# A minibinder on the ribosome maturation factor RimM

The starting design was a 63-residue minibinder against RimM from a Thermoleophilaceae bacterium. Its N-terminal loop paired backbone to backbone with the target, while two helices covered the neighbouring surface. All structures and binding outcomes here are computational predictions, not assay results.

Target: MPTQGRLVTAGRVGRPHGLDGSFKVERPEHALTIGTAVEVAGIERLVERRAGTAERPLVRLDGVGDRAGAEALRGELLLVRDAEAPANQAKEWLAADLEGCLVAGLGRVRRVVGAPSCDLLELEDGTLVPMISDAVVSIDLAERRIEVDRRFLGLEEEPG

Starting binder: QRRIIRLREIHDPRVRREIKRIVRKYRRLLREVEDQEEYEELVFEFVEEMDEALEEARRAERQ

Substitutions always refer to the binder, and each trial was compared with the current lead, initially this design.

## The helices and the loop beside them

Trial 1 made M50Q and E55A in helix 2, where M50 rested on target P130 and E55 grazed target S117. The pair was predicted to bind about equally well. Q50 hydrogen-bonded to the backbone of target C118 and A55 had no steady contact, so gains and losses may have cancelled.

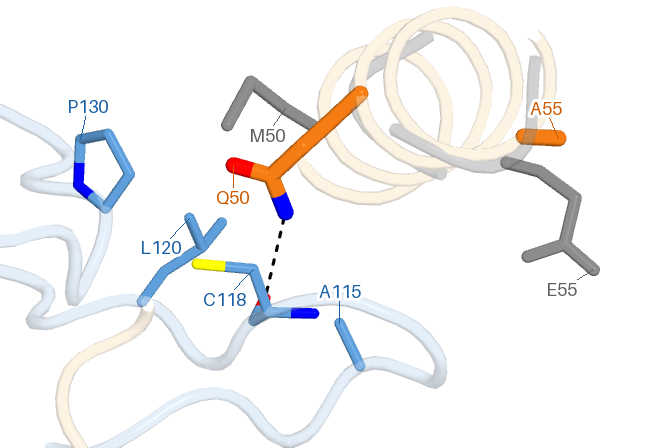
M50Q and E55A near target C118 and P130, with old side chains gray, new ones orange and target residues blue. Throughout, dashed lines are the polar contacts of just the one model drawn; a bond that most other predictions lack is treated as absent in the text.

Trial 2 combined V23A in helix 1 with F46Y in helix 2. V23 had touched target P130 and L153, and F46 target L120 and L128. This was probably a neutral change for binding. A23 barely reached the target, but Y46 kept both leucines, suggesting room for a hydroxyl.

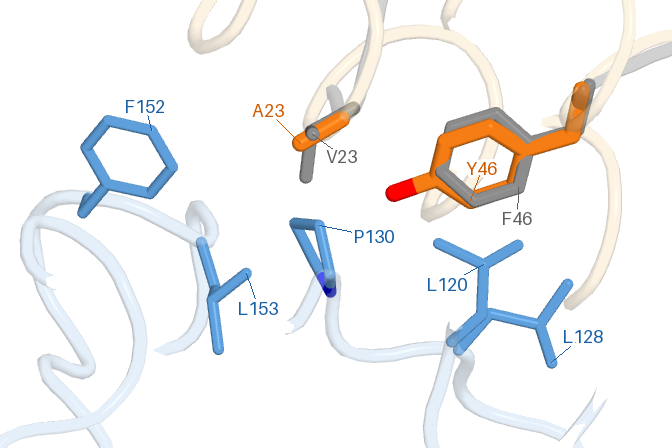
V23A and F46Y with target L120, L128, P130 and L153.

Trial 3 paired R6K with Y39T. Loop residue R6 formed a salt bridge with target E92, while Y39 in helix 2 hydrogen-bonded to target E122 and G126. The variant was predicted to bind less avidly than the current lead. K6 kept the bridge and T39 lost steady contact, though that loss alone need not explain the result.

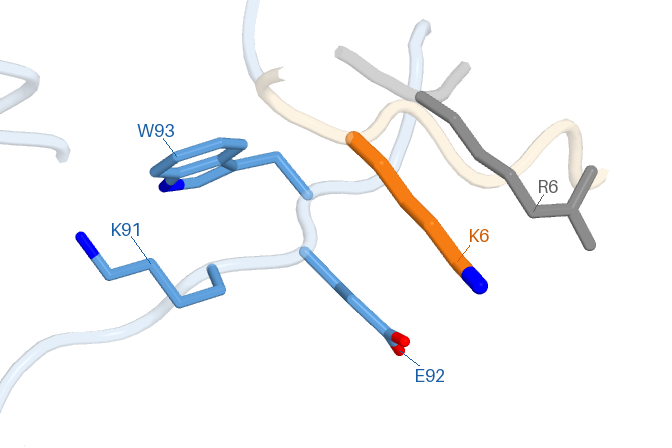
R6K beside target K91, E92 and W93.

Trial 4 introduced R8V and V23T. Loop residue R8 hydrogen-bonded to the backbones of target S117, M131 and S133, and V23 sat on target P130 and L153. The predicted verdict was improvement, and this became the current lead. V8 kept the M131 and S133 pairing and nestled against target C118 and I132, while T23 retained P130. A smaller, uncharged residue may suit position 8, but neither substitution was tested alone.

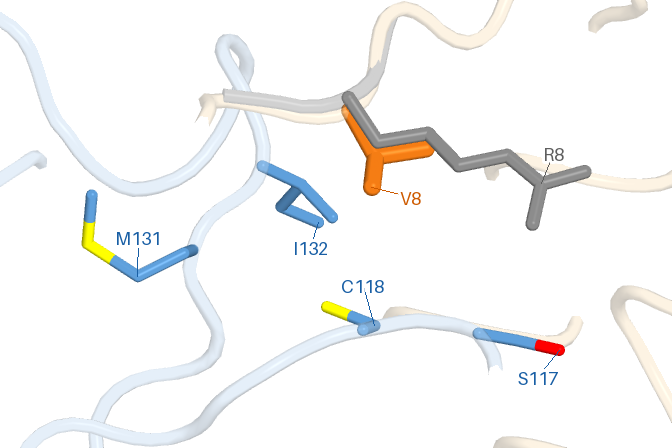
R8V among target S117, C118, M131 and I132.

Trial 5 made R27N and L30V in helix 1, where R27 lay against target L155 and L30 against target L128. The predicted effect on binding was an improvement, and both were carried forward. N27 hydrogen-bonded to the backbones of target L128 and L153, while V30 only brushed the surface. Removing a charge among these leucines may have helped, though the credit belongs to the pair.

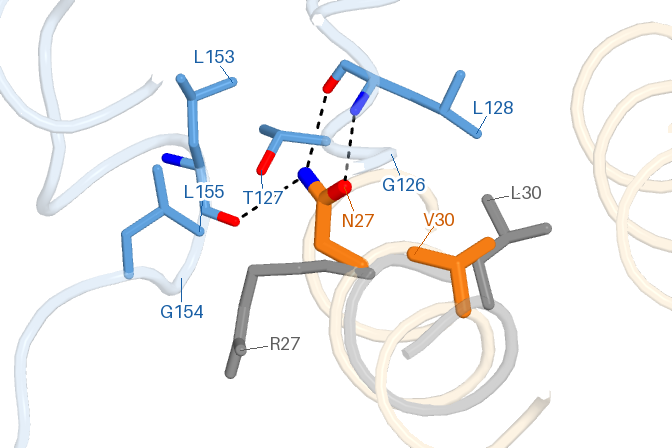
R27N and L30V near target L128, L153 and L155.

## The loop's hydrophobic contacts

Trial 6 tried L7F and V8T. L7 sat among target W93, M131, I132, S133 and V136, and V8 against target C118 and I132. With both made, the binder was expected to bind equally well. F7 kept its neighbours and added target N88, suggesting space for a ring. T8 gained a hydrogen bond to target S117 but lost the I132 contact and S133 pairing.

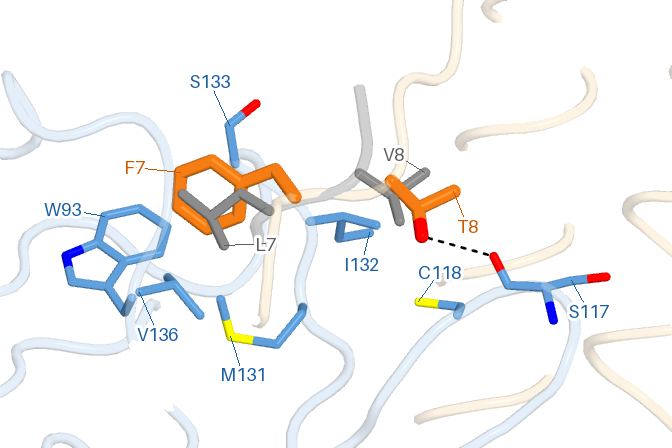
L7F and V8T with target W93, S117, C118, M131 and I132.

Trial 7 combined I5V with R31A. I5 paired with the backbone of target W93 and touched target A95, L98, V112, D119 and M131; R31 in helix 1 hydrogen-bonded to target G154. The change was probably neutral for binding. V5 lost only V112, so it apparently still filled enough of the site, while A31 lost steady contact.

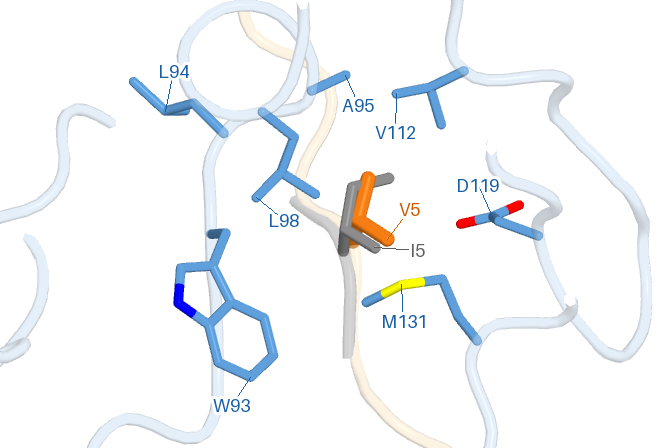
I5V among target W93, A95, L98, V112 and M131.

## The helical faces

Trial 8 made V43I and F46M in helix 2. V43 touched target V113 and L128, and F46 target L120 and L128. The variant was likely to bind about as well as the current lead. Both replacements kept those partners, suggesting that this greasy patch accepts several shapes.

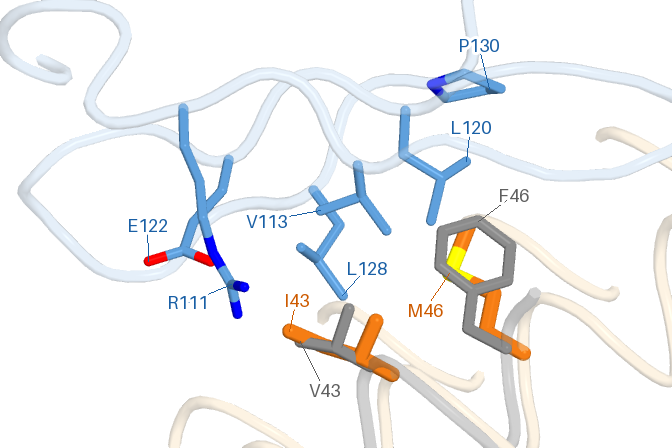
V43I and F46M facing target V113, L120 and L128.

Trial 9 introduced R16M and N27M in helix 1. R16 formed a salt bridge with target D134, and N27 bonded to the backbones of target L128 and L153. The computed verdict was no change. M16 lay against target D134 and F152, and M27 against target T127 and L155. Packing may have replaced the polar bonds, so those of N27 did not look essential.

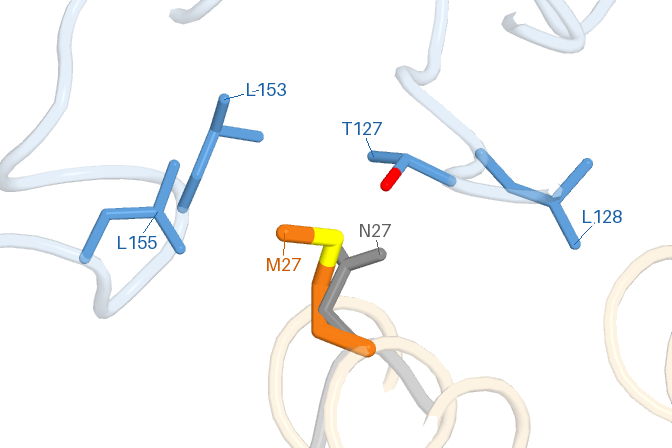
N27M near target T127, L128, L153 and L155.

## The N-terminal end and other flanking contacts

Trial 10 paired R2Q with I4V in the loop, where R2 formed a salt bridge with target E76 and I4 leaned on target E92. The predicted effect was neutral. Q2 moved onto target L94 and V4 kept E92, so the bridge probably contributed little.

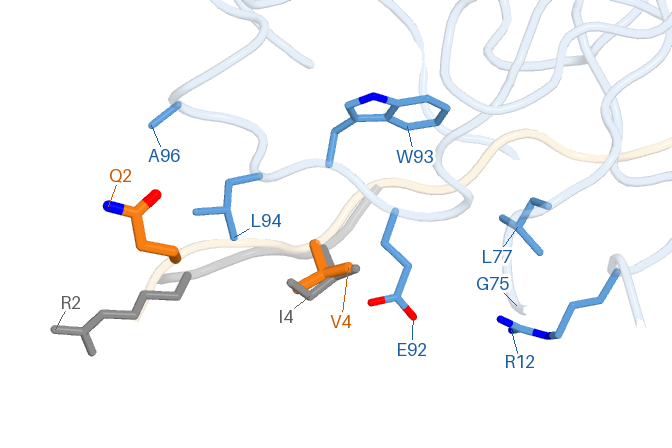
R2Q and I4V beside target E92, W93 and L94.

Trial 11 made R2E and K20M, changing the partner of target E76 and a helix 1 lysine resting on target F152. Binding was predicted to be about equal. E2 merely grazed target L94, perhaps avoiding repulsion by lying away from E76, while M20 stayed on F152.

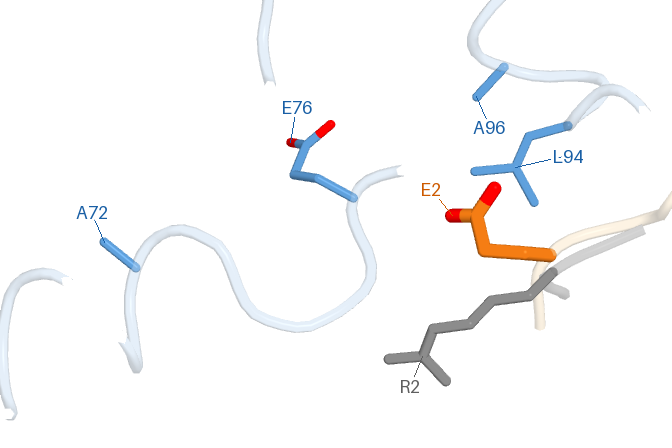
R2E near target E76 and L94.

Trial 12 combined K20M with D51Y. K20 touched target F152, while D51 in helix 2 touched target P116 and hydrogen-bonded to target S117. This was probably another neutral change for binding. M20 again kept F152, which a methionine can plausibly cover as well as a lysine's hydrocarbon stem. Y51 retained P116 without the hydrogen bond.

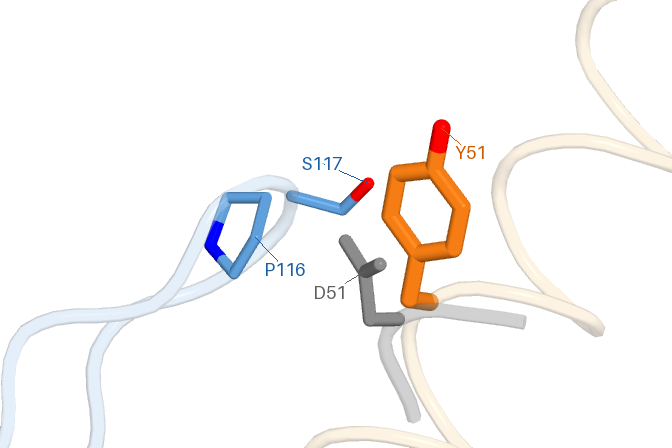
D51Y beside target P116 and S117.

Trial 13 tried R6T and R16F, replacing the arginines that formed salt bridges with target E92 and D134. The variant was expected to bind about as avidly as the current lead. T6 still touched E92, and F16 touched D134 and target F152. Extra packing, or relief of repulsion between binder R6 and target R27, may have offset the lost bridges.

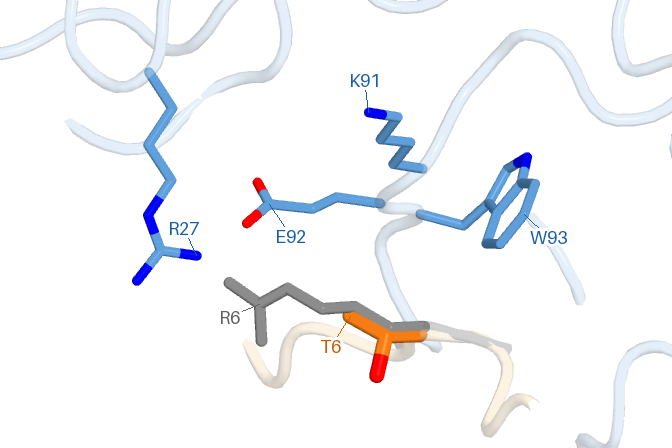
R6T with target R27, K91, E92 and W93.

## Hydrogen bonds to the target backbone

Trial 14 introduced R24T and Y39I. R24 in helix 1 bonded to the backbones of target R151 and F152, and Y39 contacted target E122 and G126. The predicted verdict was no change. T24 only rested on target G154, and I39 had no steady contact. Losing the tyrosine's contacts was thus tolerated here, leaving trial 3 without a clear explanation.

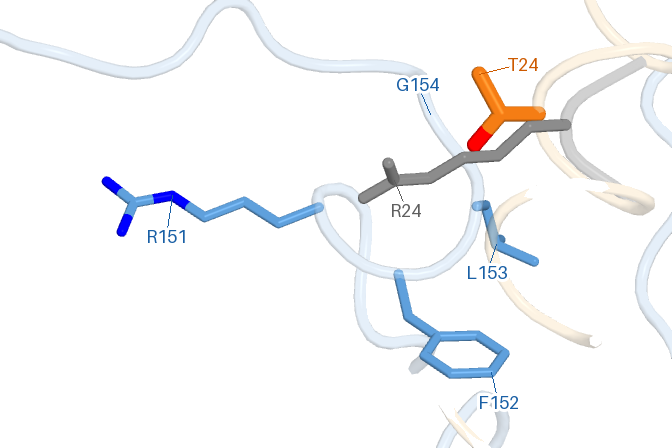
R24T near target R151, F152 and G154.

Trial 15 made V8G and R24S. V8 touched target C118 and I132, and R24 bonded to target R151 and F152. The computed effect on binding was neutral. G8 kept the backbone pairing with target M131 and S133, and S24 hydrogen-bonded to target G154. The pairing at position 8 therefore seemed more important than valine's packing.

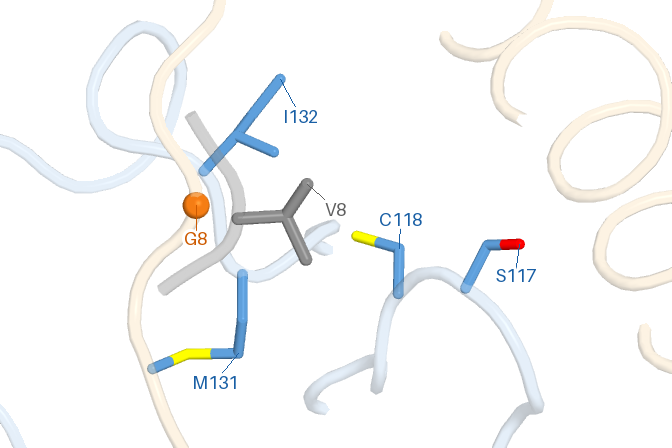
V8G with target S117, C118, M131 and I132.

Trial 16 combined Y39K and F46M. Y39 lay on target E122 and G126, and F46 on target L120 and L128. The binder was predicted to bind equally well. K39 barely reached target D125, while M46 kept both leucines, again suggesting that position 46 needed no ring.

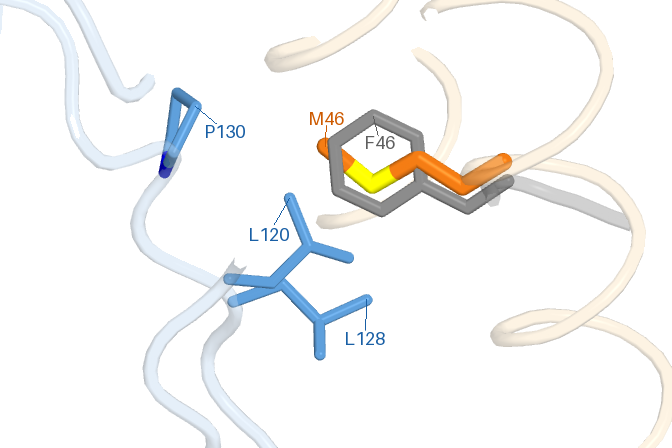
F46M against target L120, L128 and P130.

## What the target wants from a binder

The best design came from trial 5 and carried R8V, V23T, R27N and L30V. It was predicted to bind better than the start, with a confidently modelled interface.

Final binder: QRRIIRLVEIHDPRVRREIKRITRKYNRLVREVEDQEEYEELVFEFVEEMDEALEEARRAERQ

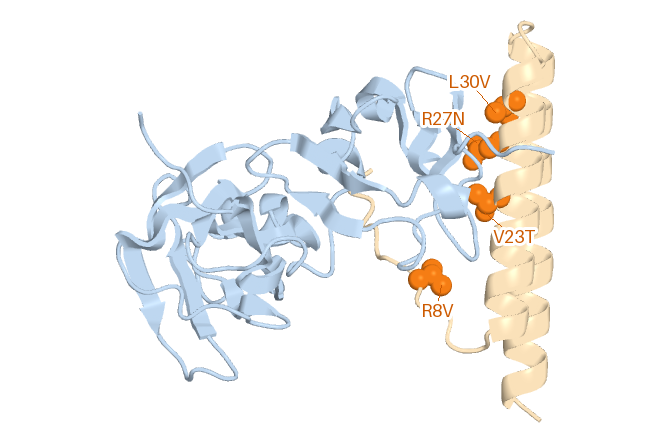
The final complex, with the target pale blue, the binder pale orange and side chains that differ from the start as orange spheres.

The predictions favor a loop that pairs binder positions 3, 5 and 8 with the backbones of target A95, W93, M131 and S133. Hydrophobic side chains fit at binder 5 and 7, and at 43 and 46 over target V113, L120 and L128, with some freedom of shape; nothing polar replaced them except tyrosine at 46.

They also favor a small, uncharged residue at binder 8 and an uncharged one at 27, alongside T23 and V30. Arginine at 8 and 27 looks best avoided, as does R6K with Y39T, although all this rests on paired substitutions. The salt bridges from binder 2, 6 and 16 appeared replaceable, and a new contact alone was no guarantee of better predicted binding.